YbeY is a bacterial endoribonuclease involved in ribosomal RNA maturation. The target here is the version from Acidobacteriota, possibly a single domain of the protein.

Target sequence: MIREAREIDFIWEAEEAEPPDSRVHEFVNDLFDRLNLDGAELSILVTRDDHMRELNATYRGKDRTTDVLSFPGGGPLPDGSHHLGDVVISHDQLVRQAAELGQSVARELRFLILHGVLHLLGHDHETDDGEMMALQSSLKRELATYFF

The site centres on a loop, G122 to G130, that carries the acidic residues E126, D128 and D129. Neighbouring helices contribute R34, E131 and the hydrophobic side chains L35, L121 and L135.

The binder is an antibody Fv, with its heavy chain (HC) and light chain (LC) each numbered sequentially. Residues without a chain label belong to the target.

Starting design: VH: QVQLQQSDAELVKPGASVKISCKASGYTFTDYAIHWAKQKPEQGLEWIGYIDPSDGVTKYNEKFKGKATLTADKSSSTAYMQLNSLTSEDSAVYFCKRIKQGHWGQGTTLTVSS VL: DIQMTQSPASLSVSVGETVTITCRASENVVDFLAWYQQKQGKSPQLLVYAADYLADGVPSRFSGSGSGTQYSLKINSLQSEDFGSYYCQHSLGGTYTFGGGTRLEIK

Computed backbone of the complex, before any changes:
Amino acid sequence: MIREAREIDFIWEAEEAEPPDSRVHEFVNDLFDRLNLDGAELSILVTRDDHMRELNATYRGKDRTTDVLSFPGGGPLPDGSHHLGDVVISHDQLVRQAAELGQSVARELRFLILHGVLHLLGHDHETDDGEMMALQSSLKRELATYFF
Amino acid sequence: QVQLQQSDAELVKPGASVKISCKASGYTFTDYAIHWAKQKPEQGLEWIGYIDPSDGVTKYNEKFKGKATLTADKSSSTAYMQLNSLTSEDSAVYFCKRIKQGHWGQGTTLTVSS
Amino acid sequence: DIQMTQSPASLSVSVGETVTITCRASENVVDFLAWYQQKQGKSPQLLVYAADYLADGVPSRFSGSGSGTQYSLKINSLQSEDFGSYYCQHSLGGTYTFGGGTRLEIK
């Protein structure tokens, strides 16, 4: 599998906490291989609830926090690359959800990235016929080393 | 039992407007988005757009912006599609569809004739 | 815009045969590909979504496959109720584009 021309940025802004050994680059590359996304660009930001609330108010008109936001990029470029966009994750929600599920923070982080990537591909499980959740479930099983 | 009942066939003149209804029953109307599609005789299907009845948010196929307007009335559990400035190219069968499990209306035939 | 090219446009076959219908997208649709069946005078019905997931109640003789830009619907042991029109649809980018359709007729 050729992975040249991929750009995967992972930024951890929850400075009061140590980032986990999350295998994010490894995971995202395997995800993109499965999805046939050669030359894809993705940015992942883990930030605090107050920044998340600010983003949610600015871009969704809702003054509240959420666990993940997706900001689509420009799509396919003339050179054949694909700028998917940004996945922004609340650290506070990430830790809380991991605890509730009995999961490591690293596993929950990878799940939220998967969920965010599917949203960047233009899917919304709130308005579709179930295809986003079906693909998400399939990808979790096919990439089981990252989730189980 | 989930049912989407569409309004009757319409025969209209060019330049007019028409409003096609899609009345939902057998489920909570605001829980599911409604999609609309166009099918001309001997041609395929075209997606028009959707509406989320819970908050009125819509998304349109760019081809149908300005042509179609999607609305929903929570009190009557009815979605509507208005088509403006009708031409013979708008003659088609129009379907509404609820998301999840493929529930479709029966279709509404629109004929635009001078 | 992503163009969807469906082939063949029509097909004449007998009950019991195996049929394959193909759909080509002008760009990678990332498995966001559905198949619909439409019998004459009826509304479309979802058969396959997410490239290879069968919708509830669809017989196992139907199967979807493919990835990237090339997808297929296969019907094994064709039954009399399977005649009609078939459409692929991509949903990438939260927009929906149908293929031109395949008319499956009894021979």

Every structure and binding effect described here is computed, and none is measured. Each trial modifies the incumbent, the best design so far, and is compared with it.

## Trial 1: LC F32Y

LC F32, in CDR-L1, packs against H123, E131 and L135. A first look at LC F32Y predicts weaker binding, so the starting design stays. The variant has no reliable pose, but the added hydroxyl may be hard to accommodate in this partly hydrophobic spot.

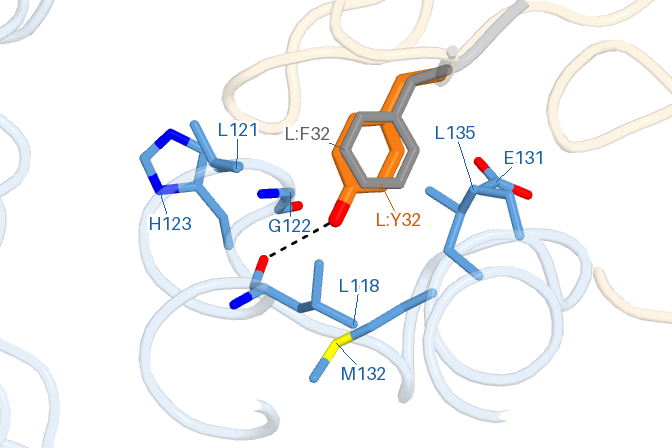
LC F32Y near H123, E131 and L135, with the old side chain gray, the new one orange and target residues blue. In every panel, a dashed line is a polar contact in that particular model; the text counts only contacts that most of the models share.

## Trial 2: HC K100S

HC K100, in CDR-H3, forms a salt bridge with D128, hydrogen-bonds to the backbone of H125 and D128, and contacts D129. Here it becomes serine. Predicted binding is greatly diminished, and the substitution is dropped. The complex cannot be modelled with confidence, though serine plainly lacks lysine's reach and charge.

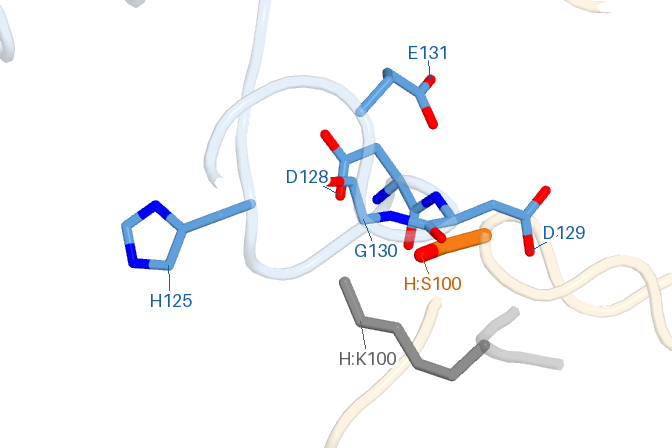
HC K100S laid onto the earlier design's pose, near H125, D128 and D129.

## Trial 3: HC K100L

The same lysine, with its bonds to H125 and D128, now becomes leucine. The HC K100L variant is expected to bind worse and is set aside. Its placement is also uncertain. Since neither a small polar nor a larger hydrophobic residue serves, the acidic loop probably calls for a long, positive side chain.

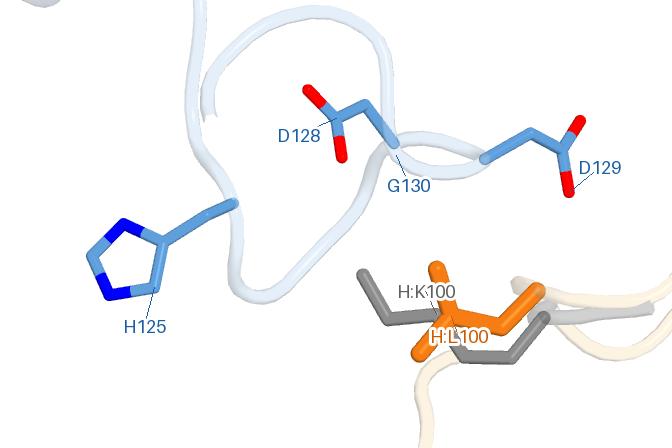
HC K100L near H125, D128 and D129.

## Trial 4: HC Y50G and LC G94A

HC Y50, in CDR-H2, rests against T127, while LC G94, in CDR-L3, makes a backbone hydrogen bond with G122. With HC Y50G and LC G94A together, modelled binding is far weaker than the incumbent's, and neither is kept. No trustworthy pose emerges. Removing the ring could leave a gap, or alanine could strain CDR-L3, but the effects cannot be separated.

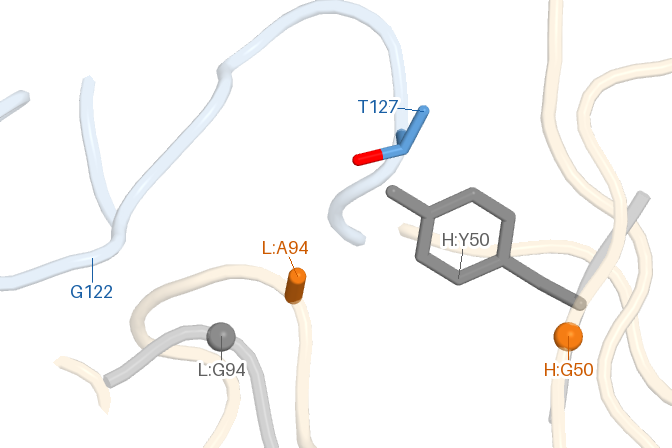
HC Y50G and LC G94A laid onto the earlier design's pose, with T127 and G122.

## Trial 5: LC G93F

LC G93 hydrogen-bonds to L121, backbone to backbone. Computed for LC G93F: essentially unaltered binding, so glycine stays. The phenylalanine keeps that bond and packs against L121, and LC Y53 gains a hydrogen bond to R141. There seems to be room for a ring, but the extra contacts bring no clear benefit.

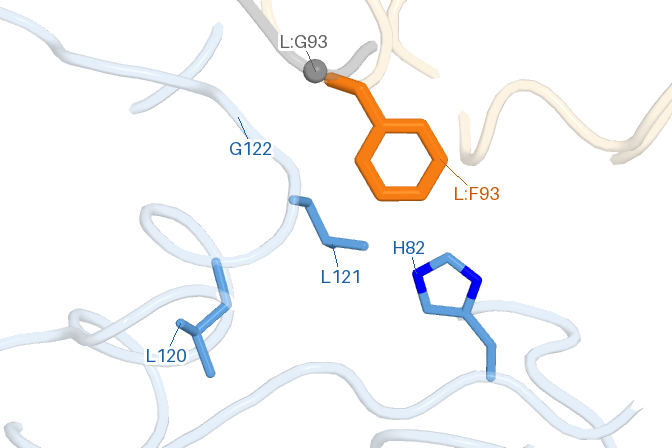
LC G93F near L120, L121 and G122.

## Trial 6: LC D31G

LC D31, in CDR-L1, forms a salt bridge with R34. LC D31G seems to help predicted binding, and the variant becomes the incumbent. The glycine has no lasting contact with the target, while LC Y53 again reaches R141. That bond also appeared in trial 5 without a gain, so the contacts do not explain the result. Shedding a negative charge may suit this acidic site.

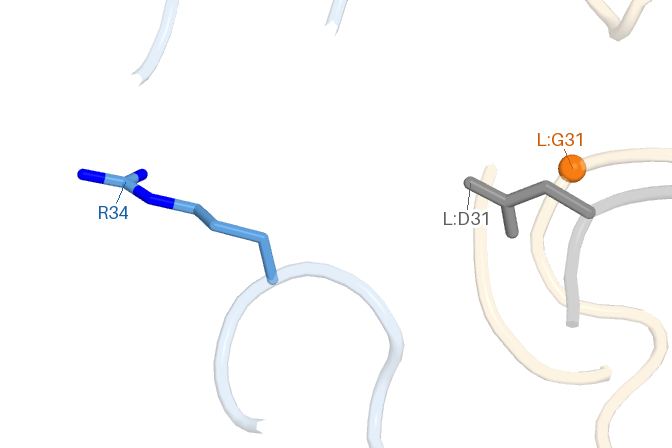
LC D31G with R34.

## Trial 7: HC Y50L

In the new incumbent, HC Y50 both packs against T127 and hydrogen-bonds to it. Here leucine takes its place. Computed binding is about unaffected, and tyrosine is retained. Leucine loses the hydrogen bond but preserves the packing, suggesting that covering T127 matters more than the hydroxyl does.

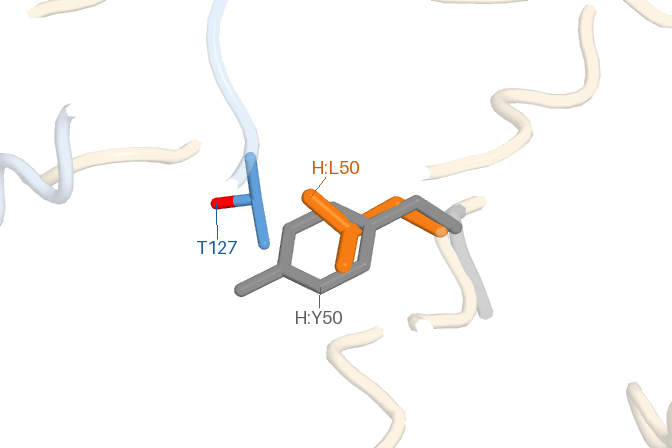
HC Y50L with T127.

## Trial 8: HC R98G

HC R98, in CDR-H3, only grazes D129. The HC R98G variant is predicted to bind much worse and is discarded. There is no dependable pose, and so slight a contact cannot account for the loss. Arginine may support the shape of CDR-H3 or supply useful positive charge near the acidic loop.

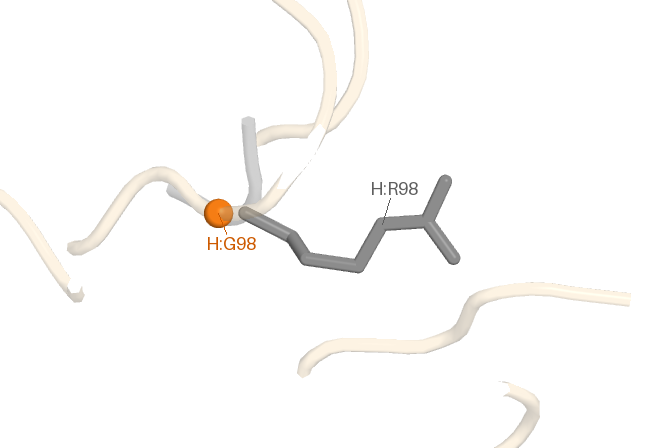
Close-up of HC R98G laid onto the earlier design's pose.

## Trial 9: LC Y96K

LC Y96, in CDR-L3, brushes T127, D128 and E131. In the LC Y96K variant, modelled binding is about as strong as in the incumbent, which stays. Lysine forms a salt bridge with E131, but the cost of taking both charges out of water may offset the attraction.

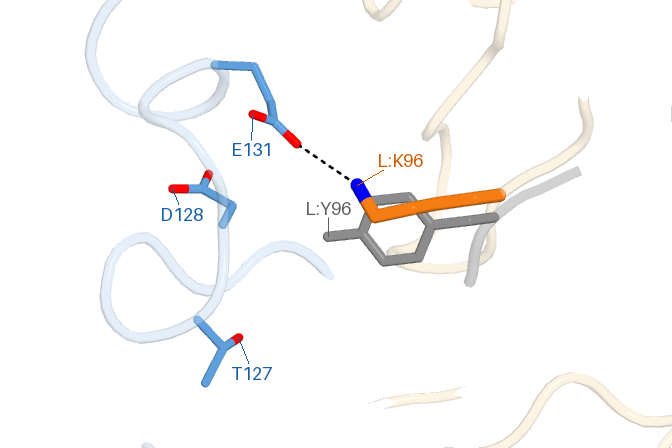
LC Y96K near T127, D128 and E131.

## Trial 10: LC F32Y

LC F32 still sits against H123, E131 and L135, now with glycine as its neighbour at LC 31. Computed for LC F32Y in this setting: much weaker binding, so phenylalanine stays. The pose is again unresolved. A loss in both backgrounds strengthens the inference that the hydroxyl fits poorly.

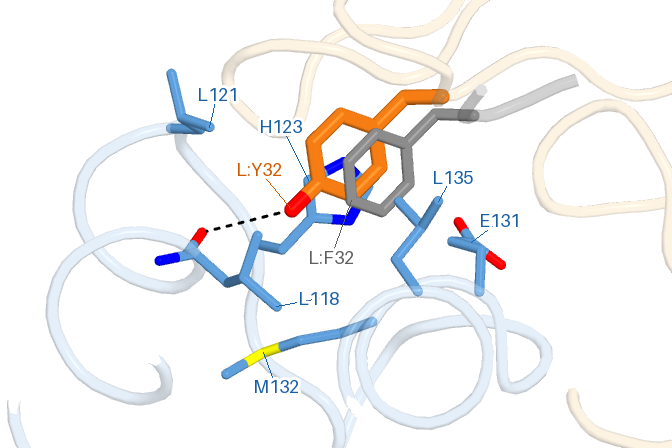
LC F32Y near L121, H123, E131 and L135.

## Trial 11: HC I99Q

HC I99, in CDR-H3, lies against T127 and D128. HC I99Q appears to hurt predicted binding badly and is not kept. No convincing arrangement is found. Although the loop is polar, isoleucine's branched, nonpolar shape probably fits against it better than a flexible amide does.

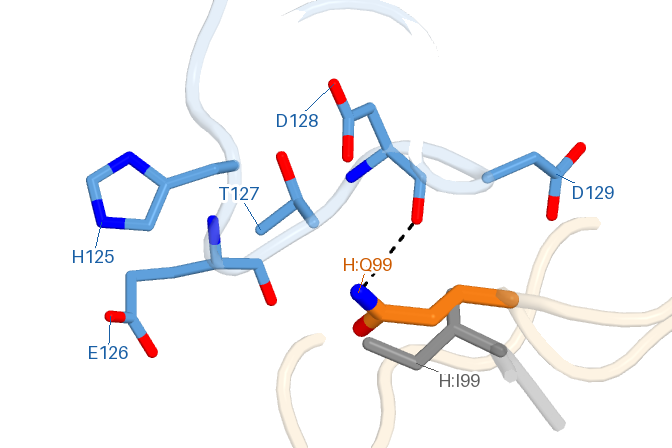
HC I99Q beside the target loop from H125 to D129.

## Trial 12: LC N28S

LC N28, in CDR-L1, hydrogen-bonds to the backbone of L35 and N36. Here it is shortened to serine. Predicted binding is enhanced, and LC N28S joins LC D31G in the incumbent. Serine makes only glancing contact with N36, so the contacts leave the gain unexplained. A smaller residue may let the rest of the interface settle more comfortably.

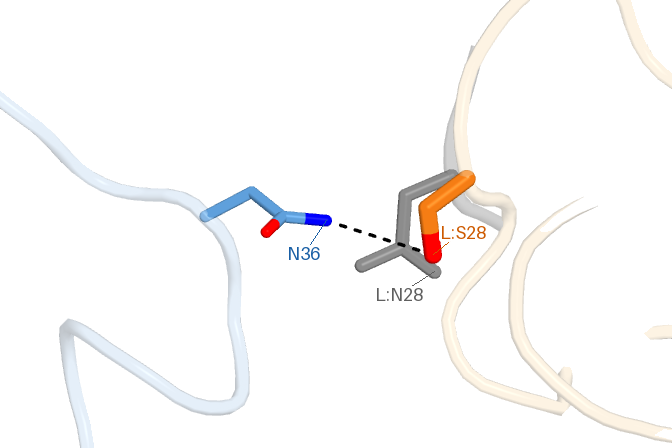
LC N28S near N36, with the old binder laid onto the new pose.

## Trial 13: HC G102A

HC G102, in CDR-H3, has no consistent contact with the target. The HC G102A variant is expected to bind worse, so glycine remains. Alanine just reaches D129, HC I99 now packs on that residue, and LC G93 and LC G94 regain backbone bonds to L121 and G122. Meanwhile, HC K59 loses its hydrogen bond to the G122 backbone, and LC A50 leaves L135. The added methyl may nudge the antibody into a less favorable fit.

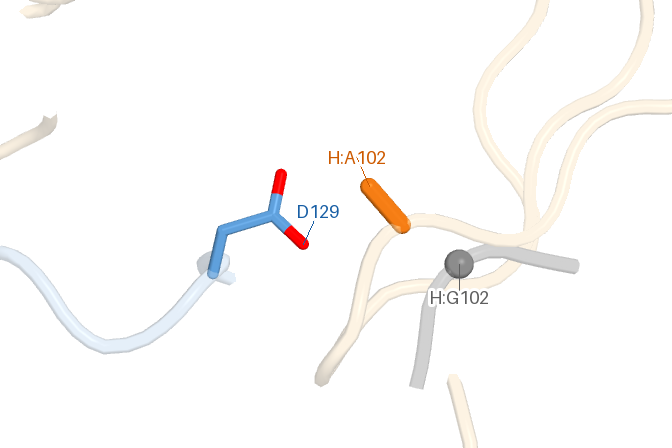
HC G102A with D129.

## Trial 14: LC Y53S and LC Y96L

LC Y53, in CDR-L2, packs against A134, and LC Y96 now hydrogen-bonds to E131. With LC Y53S and LC Y96L, computed binding is far weaker than the incumbent's, and both are dropped. The binding geometry is uncertain. Reduced cover over A134, the loss of a polar partner for E131, or both could be responsible.

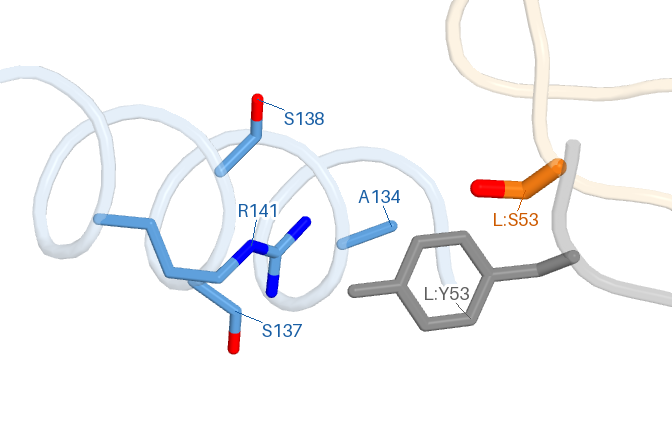
LC Y53S near A134, S137, S138 and R141.

## Trial 15: LC L92W and LC Y96R

LC L92, in CDR-L3, only skims H123, while LC Y96 has its hydrogen bond to E131. Computed for LC L92W with LC Y96R: tighter binding, and both are carried forward. Tryptophan packs against L35, L121 and H123, arginine forms a salt bridge with E131, and LC S91 gains a hydrogen bond to E131. Broader hydrophobic cover and charge pairing plausibly help, but neither substitution is tested alone, and lysine's similar bridge in trial 9 brought no clear gain.

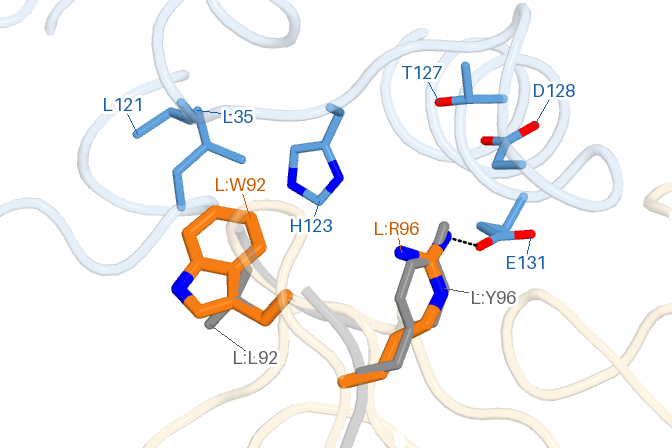
LC L92W and LC Y96R near L35, L121, H123 and E131.

## What the target wants

The best design overall carries LC N28S, LC D31G, LC L92W and LC Y96R. It is predicted to bind far better than the start, with a confidently modelled interface.

Final design: VH: QVQLQQSDAELVKPGASVKISCKASGYTFTDYAIHWAKQKPEQGLEWIGYIDPSDGVTKYNEKFKGKATLTADKSSSTAYMQLNSLTSEDSAVYFCKRIKQGHWGQGTTLTVSS VL: DIQMTQSPASLSVSVGETVTITCRASESVVGFLAWYQQKQGKSPQLLVYAADYLADGVPSRFSGSGSGTQYSLKINSLQSEDFGSYYCQHSWGGTRTFGGGTRLEIK

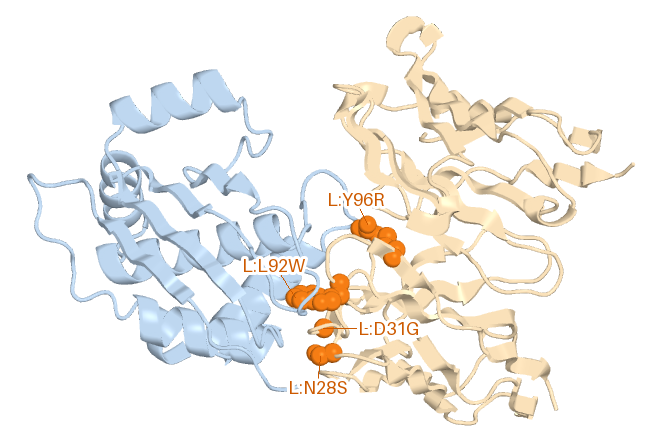
The final complex, with the target pale blue, the binder pale orange and side chains that differ from the start as orange spheres.

The predictions favor positive charge facing the acidic loop. HC K100 pairs with D128 and HC K97 with D129, and HC R98 is worth keeping despite its minimal contact. Beside them, they favor nonpolar packing on T127 from HC I99 and from tyrosine or leucine at HC 50.

On the light chain, they favor phenylalanine at LC 32 against H123, E131 and L135, and tryptophan at LC 92 combined with arginine at LC 96, covering the hydrophobic patch and pairing with E131. LC Y49 and LC Y53 cover A134 in the final model, while small, uncharged residues are preferred at LC 28 and LC 31 even though they give up polar contacts.

The changes they disfavor are removing the positive side chains of CDR-H3, putting glutamine at HC 99, adding a hydroxyl at LC 32 and enlarging HC G102. The paired substitutions that strip the ring from HC Y50 or LC Y53 are also best avoided, though the blame within each pair is unresolved.